Shaping a minibinder against the nucleoside hydrolase RihA

The binder covers a mostly helical patch on RihA, a pyrimidine-specific ribonucleoside hydrolase from Bacillota. On this surface, methionines and aromatic rings lie among lysines and glutamates.

Target sequence: MHKIIYDCDNTMGVKERDVDDGLTFLYLLGRKDVCISGVTTTYGNSTMDIVYDNTLRMFHELSIQDIPLLRGASSPKNRHSEAAEFLAEKAAESPGEITVLATGSLTNLLGAYEIDSNFFHHAKQIILMGGITNPLMINGKQLDELNFSCDPEATYQVLSSGAKVTVITGHICLQALFGEKEYKRLMESHDIKIYQYIRNKTNHWFVYIMKEFGIKGFYNWDIVAGVYLTNPQLFDTNITNLVSTSEDLKTGLLKIDNNSNKGYRVNMPTAINNIEEFNEIIFNTWANVAYAFDERK

Starting binder, 84 residues: SEERLRKLIEKQKKALRKLKKDKEENGELSDENLAEALLLLKEFEPDELKELGEEVKEEFGIDIDVDDMTPEKFFVEVIDELAN

Predicted structure:
């Protein structure tokens, strides 16, 4: 049983904004081995207000009443927030039991550390989506790193915290294209209501990514971190010594130096070992969502 | 073959008719019908896009120069015209 706090910048439901945080939330909801202690929101894909309001709307559409939803900081200028307090409190209440899955900016995690200096010691593990080791290219077009670069100091503190940290980089996520085959599966699944919800929320993004990058599909960044949480056997283990400074992290740059006796170690998987099984797990897990939408009656 | 291409063009024109109906009835193109139209473009060979362009011009009045055009660029230009 994974007891988690999901820290995310969910814009699934916002026109022309990424859908990956919400797809990951649906994955976590469909897992019988995951207990979501709460969802903390952060900025990144959009402002804090848009992310929070969008996620609250998603909770209502899915009839979710038993999972706390907490507003995070709006910027690195003031990291204190309800989300940071919740993170610190829950980790302290259950030392060694809480996994933090963070798929947006890391401002709330540093905020939690500023509230309770034992926060990182209390966490069972921290799983992050973010970071790059070289320029990230989609169909010949460079994509800037977002999650780690939003708050480089928070990123540095989390990565160097001494906690058990796994980093799902932008590079491994390029192996997880949600493409034509996956999208056709959603379109053809007339009897599965959650797939209809997913299709309706992702159609705009499928079209947007084709317009911007010339590919039929989108990378499902954050769900790679979600699947790592529940099915780590689908990934390699790659303990990596990083020497990145806060300055390097302004672009999300992860500098590797395995020969140095300085720096900090993280697990940085490089491969999804069976992409077909990876995709099948995701679809089967989404189908389990116990909060399948109600027609709002 | 010629029969295969004719069937592909008719499928694509049907998808575009749905988008035109969306605009007429709702004032905007639905994302579901846009995604469907996009998925169909994969089936065209590069040299077949020219014939598709001529058929789209004839039926929808959309005149797009397909020289050196990818199916993706064709889709964007047709969609932009239908949205207006």

Each change is judged by how a model rates the interface it predicts, so structures and outcomes alike are computed, not measured. All changes are in the binder, and each mutant is built on and compared with the template, the best design so far.

What happens with asparagine in place of Leu38, methionine in place of Leu41, arginine in place of Lys42 and glutamine in place of Glu72? On the target, Leu38 rests against Phe206, Met210 and Lys216, Leu41 grazes Lys216, Lys42 meets Glu180, and Glu72 meets Met210.

Prediction: The mutant ranks far lower and cannot be placed reliably on the target. A polar asparagine may suit Leu38's greasy surroundings poorly, but any of the changes could contribute.

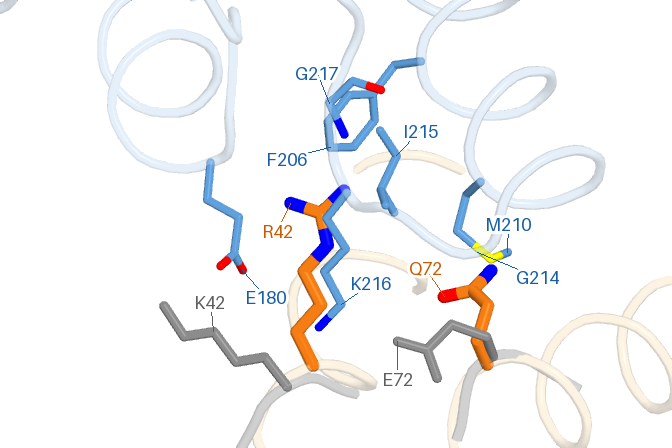
Arginine in place of Lys42 and glutamine in place of Glu72, overlaid on the template's pose near target Glu180 and Met210, with old side chains gray, new ones orange and target residues blue. Here and below, any dashes link polar atoms that lie close in one sampled model; some don't hold up in repeat predictions, and the text doesn't count them.

How does the binder fare with isoleucine in place of Val78 and asparagine in place of Ala83? Both sit in helix 4, without lasting target contact.

Prediction: It scores below the template. Its position on the target becomes uncertain, and the contacts offer no explanation.

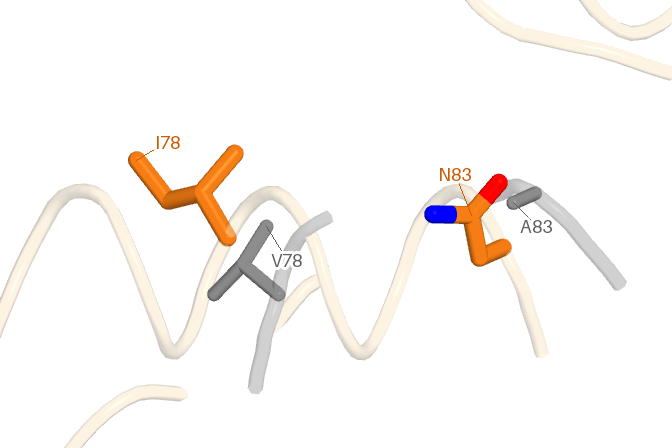
Isoleucine in place of Val78 and asparagine in place of Ala83, with no target residue nearby.

What about leucine in place of Lys42, which lies against target Glu180 from helix 2?

Prediction: The modelled interface improves greatly, and this mutant becomes the template. Leu42 touches target Glu180 and Lys216, while binder Glu43 gains a salt bridge to target Lys184. Leucine probably fits against the carbon stems of its charged neighbours without bringing a positive charge near Lys216.

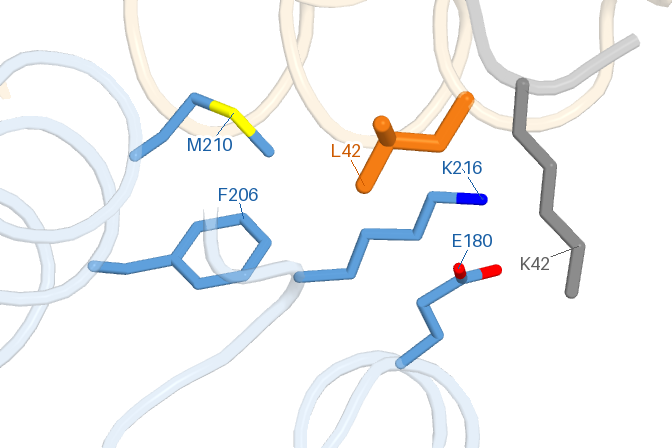
Leucine in place of Lys42, with target Glu180, Phe206, Met210 and Lys216.

What follows from glutamine in place of Leu34 and tryptophan in place of Glu36? These helix 2 residues only brush target Val207 and Met187, respectively.

Prediction: The mutant ranks higher, and both changes are carried forward. Gln34 settles against target Val207, and Trp36 covers target Met187 and Glu188. A broad ring plausibly suits the flexible methionine, though neither change is tested alone.

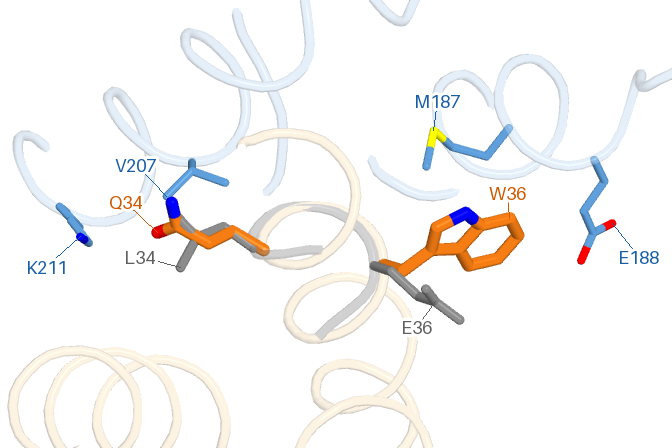
Tryptophan in place of Glu36 and glutamine in place of Leu34, with target Met187, Glu188, Val207 and Lys211.

What comes of arginine in place of Gln34, phenylalanine in place of Leu39, tyrosine in place of Leu42 and leucine in place of Ile79? On the target, Gln34 meets Val207; Leu39 meets Glu180, Lys184, Met187 and Phe206; Leu42 meets Glu180 and Lys216; and Ile79 grazes Lys211.

Prediction: Binding is expected to be much weaker. Arg34 brings positive charge close to target Lys15 and Lys211, Phe39 gains target Tyr183 but loses Glu180 and Phe206, and binder Asp31 leaves target Asn203. Repulsion and bulkier rings may both contribute, even though Tyr42 reaches target Met210.

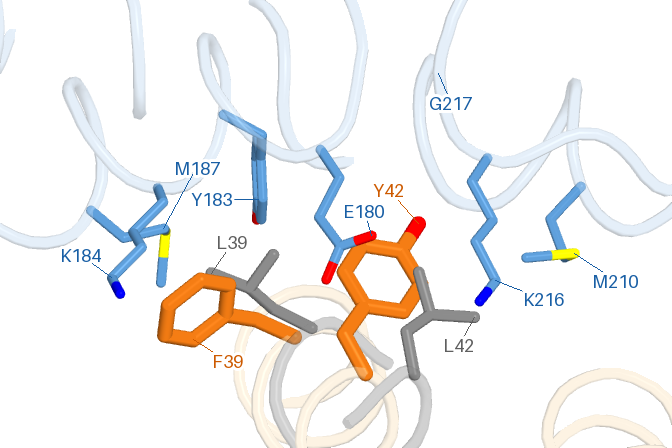
Phenylalanine in place of Leu39 and tyrosine in place of Leu42, with target Glu180, Tyr183, Met187 and Met210.

What does serine in place of Glu32 do? This helix 2 glutamate skims target Met187 and Asn203.

Prediction: The modelled interface deteriorates. Ser32 keeps only a faint touch on Asn203. Glutamate's reach or charge may matter, but such light contacts leave the cause unclear.

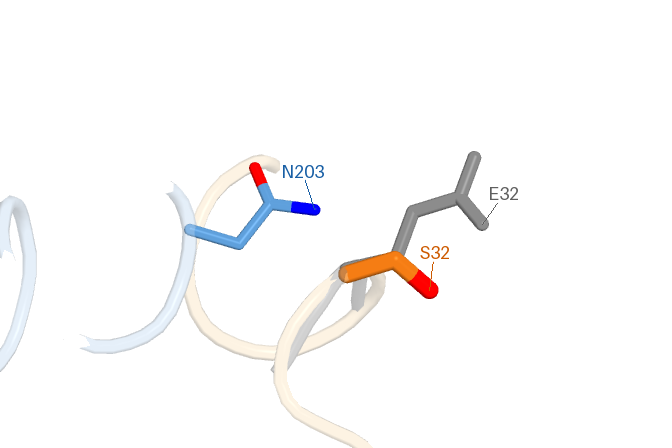
Serine in place of Glu32, with target Asn203.

How about phenylalanine in place of Glu32, arginine in place of Trp36, methionine in place of Leu39 and tyrosine in place of Val76? On the target, Glu32 skims Met187 and Asn203, Trp36 covers Met187 and Glu188, Leu39 sits among Glu180, Lys184, Met187 and Phe206, and Val76 meets Lys211.

Prediction: This combination scores far below the template. Phe32 reaches target Met187 and Arg199, and Tyr76 hydrogen-bonds to the backbone of target Lys211. However, Arg36 loses target Glu188, Met39 loses Met187, and binder Phe75 leaves target Val207. The disturbed packing may outweigh the additions.

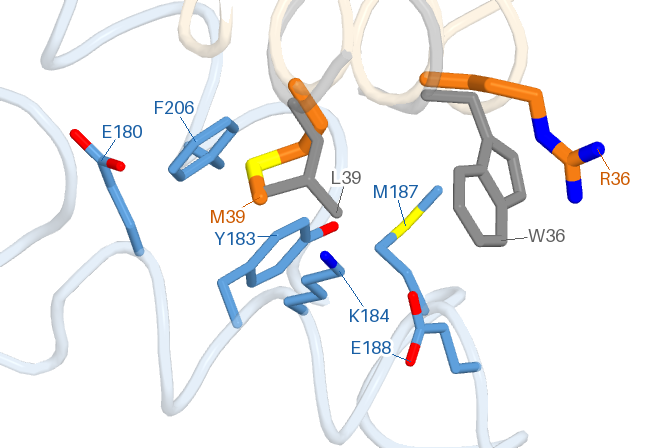
Methionine in place of Leu39 and arginine in place of Trp36, with target Tyr183, Met187, Glu188 and Phe206.

What is the effect of aspartate in place of Glu32, shortening the acid that brushes target Met187 and Asn203?

Prediction: The mutant ranks lower. Asp32 forms a hydrogen bond to Asn203 but no longer reaches Met187. Together with the serine result, this suggests that length matters here and negative charge alone is insufficient.

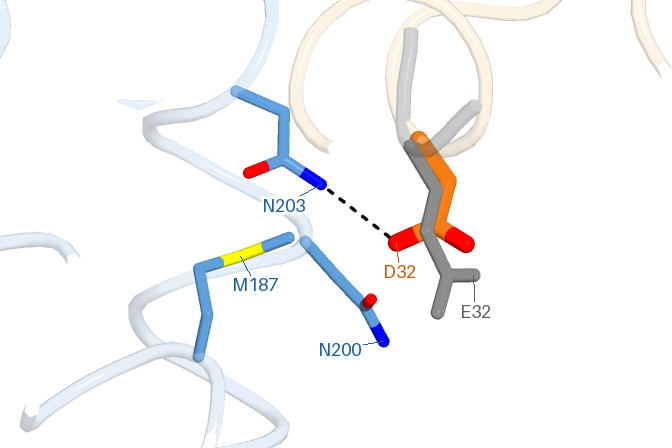
Aspartate in place of Glu32, with target Met187, Asn200 and Asn203.

What happens with threonine in place of Leu40, a helix 2 residue without steady contact with the target?

Prediction: The ranking hardly moves, and the template stays. Thr40 also stays clear of the target, which probably explains the tolerance.

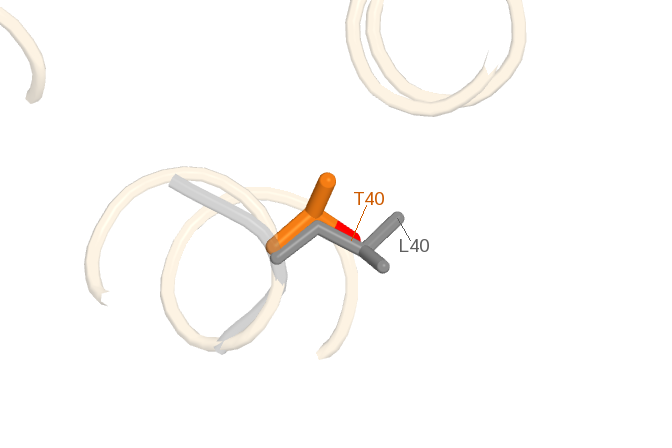
Threonine in place of Leu40, with no target residue nearby.

How does methionine in place of Ile79 fare, where helix 4 grazes target Lys211?

Prediction: It scores about level with the template and is not adopted. Met79 touches Lys211 just as lightly, so either nonpolar side chain seems to serve.

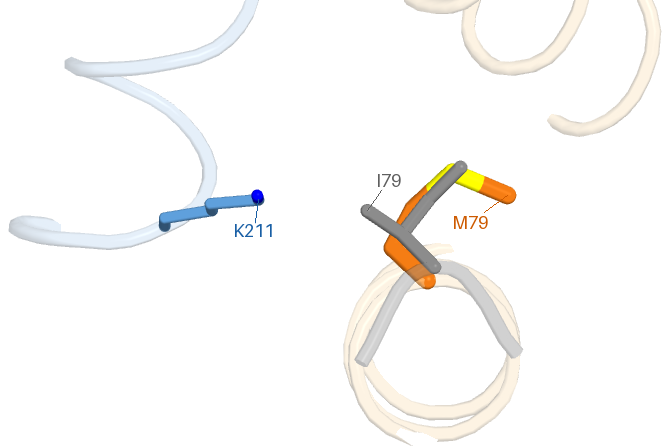
Methionine in place of Ile79, with target Lys211.

What about valine in place of Ala15, which sits in binder helix 1 and makes no lasting target contact?

Prediction: The modelled interface is essentially unchanged, so the template stands. Val15 likewise lies outside the interface, where its extra bulk appears harmless.

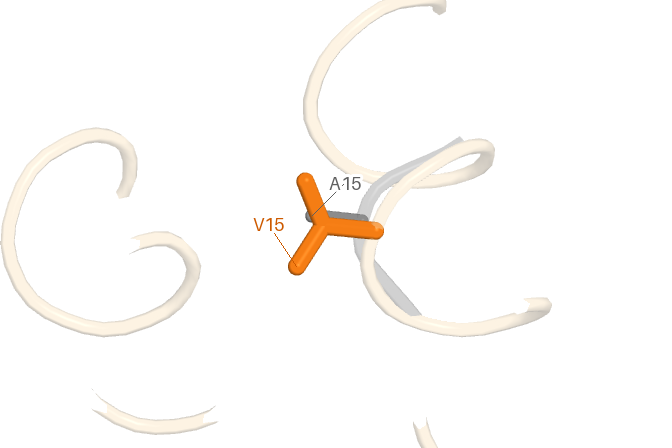
Valine in place of Ala15, with no target residue nearby.

What results from aspartate in place of Glu32 together with glutamine in place of Glu43? Glu32 skims target Met187 and Asn203, while Glu43 forms a salt bridge with target Lys184.

Prediction: The mutant is predicted to bind far more weakly. Asp32 again hydrogen-bonds to Asn203 and binder Trp36 gains target His190, but neutral Gln43 only brushes target Glu180 and Lys184. Since Asp32 alone costs less, the lost salt bridge probably accounts for the further drop.

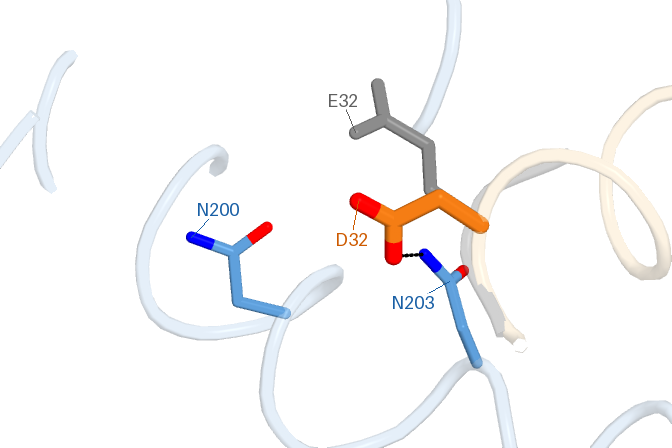
Aspartate in place of Glu32, with target Asn200 and Asn203.

What follows from tyrosine in place of Glu32, phenylalanine in place of Leu38, aspartate in place of Glu43 and tyrosine in place of Glu72? On the target, Glu32 brushes Met187 and Asn203, Leu38 rests on Phe206, Val207 and Met210, Glu43 pairs with Lys184, and Glu72 meets Met210.

Prediction: The modelled interface deteriorates sharply. Tyr32 lies on target Met187 and Tyr72 adds target Gly214. Phe38 loses Val207, and binder Phe75 shifts from Val207 to Met210. Asp43 keeps the salt bridge but approaches the like charge of target Glu180. Repulsion or altered packing could be responsible.

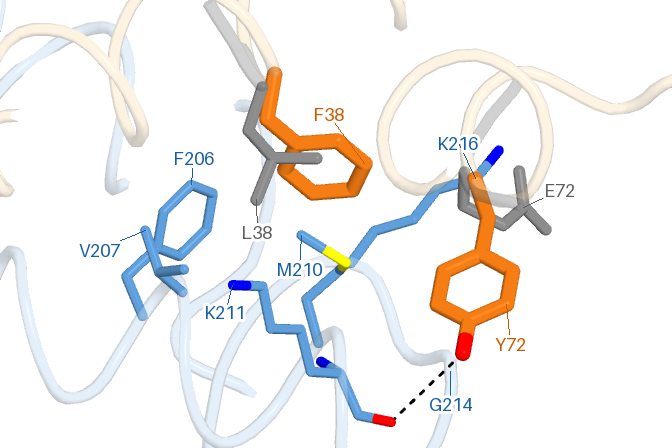
Tyrosine in place of Glu72 and phenylalanine in place of Leu38, with target Phe206, Val207, Met210 and Gly214.

What comes of alanine in place of Gln12, valine in place of Ala15, isoleucine in place of Leu41 and methionine in place of Ile79? Ile79 grazes target Lys211, and the others have no steady target partner.

Prediction: The mutant scores above the template and replaces it. The changed residues add no contacts, but binder Glu72 gains target Lys216 and binder Phe75 gains target Met210, perhaps because the helices settle differently. Val15 and Met79 are each neutral alone, which points to Ala12, Ile41 or the combination.

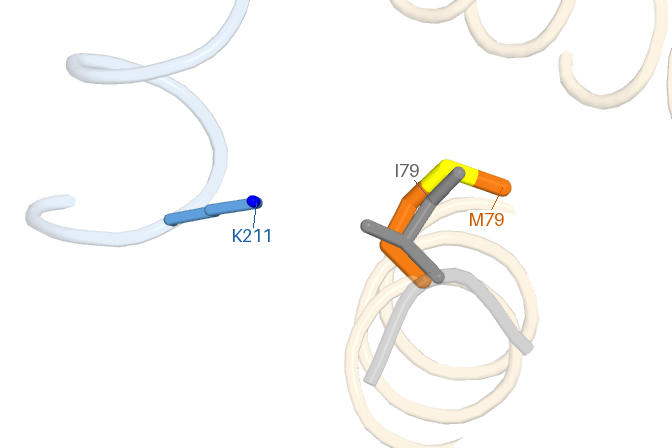
Methionine in place of Ile79, beside target Lys211.

What does serine in place of Asp31 do? This helix 2 aspartate forms a salt bridge with target Lys15 and lies against target Asn203 and His204.

Prediction: The two designs rank about equally, and Asp31 stays. Ser31 loses the salt bridge but keeps both other contacts, suggesting that this charge pair is dispensable.

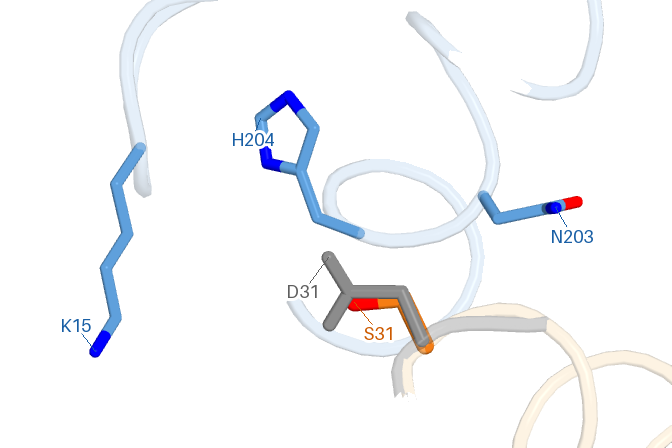
Serine in place of Asp31, with target Lys15, Asn203 and His204.

How about histidine in place of Asp31, asparagine in place of Glu32, leucine in place of Trp36 and aspartate in place of Glu43? On the target, Asp31 meets Lys15, Asn203 and His204, Glu32 skims Met187 and Asn203, Trp36 covers Met187 and Glu188, and Glu43 pairs with Lys184.

Prediction: This mutant ranks much lower. Asn32 hydrogen-bonds to Asn203, but His31 loses the Lys15 salt bridge, Leu36 loses Glu188, and binder Val76 leaves target Lys211. Asp43 again keeps its bridge while nearing target Glu180. Reduced coverage and repulsion are plausible causes that cannot be separated here.

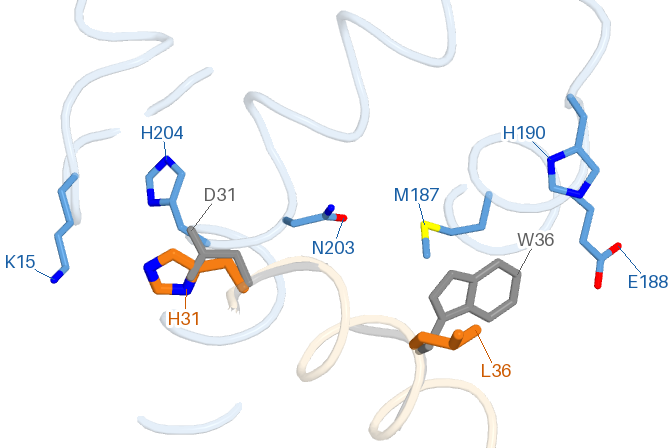
Histidine in place of Asp31 and leucine in place of Trp36, with target Lys15, Met187, Glu188, Asn203 and His204.

The best design overall carries Ala12, Val15, Gln34, Trp36, Ile41, Leu42 and Met79. It ranks far higher than the start, and its interface is modelled with confidence.

Final sequence: SEERLRKLIEKAKKVLRKLKKDKEENGELSDENQAWALLLILEFEPDELKELGEEVKEEFGIDIDVDDMTPEKFFVEVMDELAN

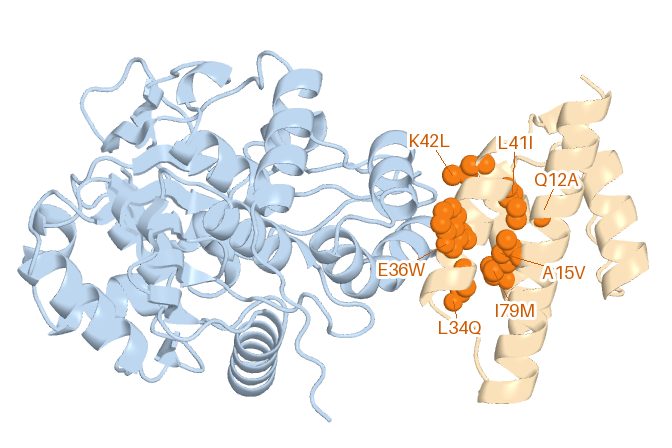
The final complex, with the target pale blue, the binder pale orange and side chains that differ from the start as orange spheres.

What does this target want from a binder? The predictions favor a nonpolar core on helix 2, with Leu38 against target Phe206 and Met210, and Leu39 against target Tyr183, Lys184, Met187 and Phe206. Leucine at position 42, beside target Glu180 and Lys216, is the clearest single gain. Around this core they favor a broad Trp36 over target Met187 and Glu188, Gln34 hydrogen-bonded to target Lys211, and full-length glutamates at 32 and 43, the latter paired with Lys184. From helix 4, Glu72 forms a salt bridge with Lys216, Phe75 covers target Val207 and Met210, and Val76 meets Lys211. Position 31 accepts aspartate or serine.

The predictions disfavor shortening Glu32 and, probably, removing the charge of Glu43. On the weaker evidence of combined changes, they also discourage arginine at 34, aspartate at 43, replacing Trp36, a polar residue at 38, and aromatic rings in place of the core leucines.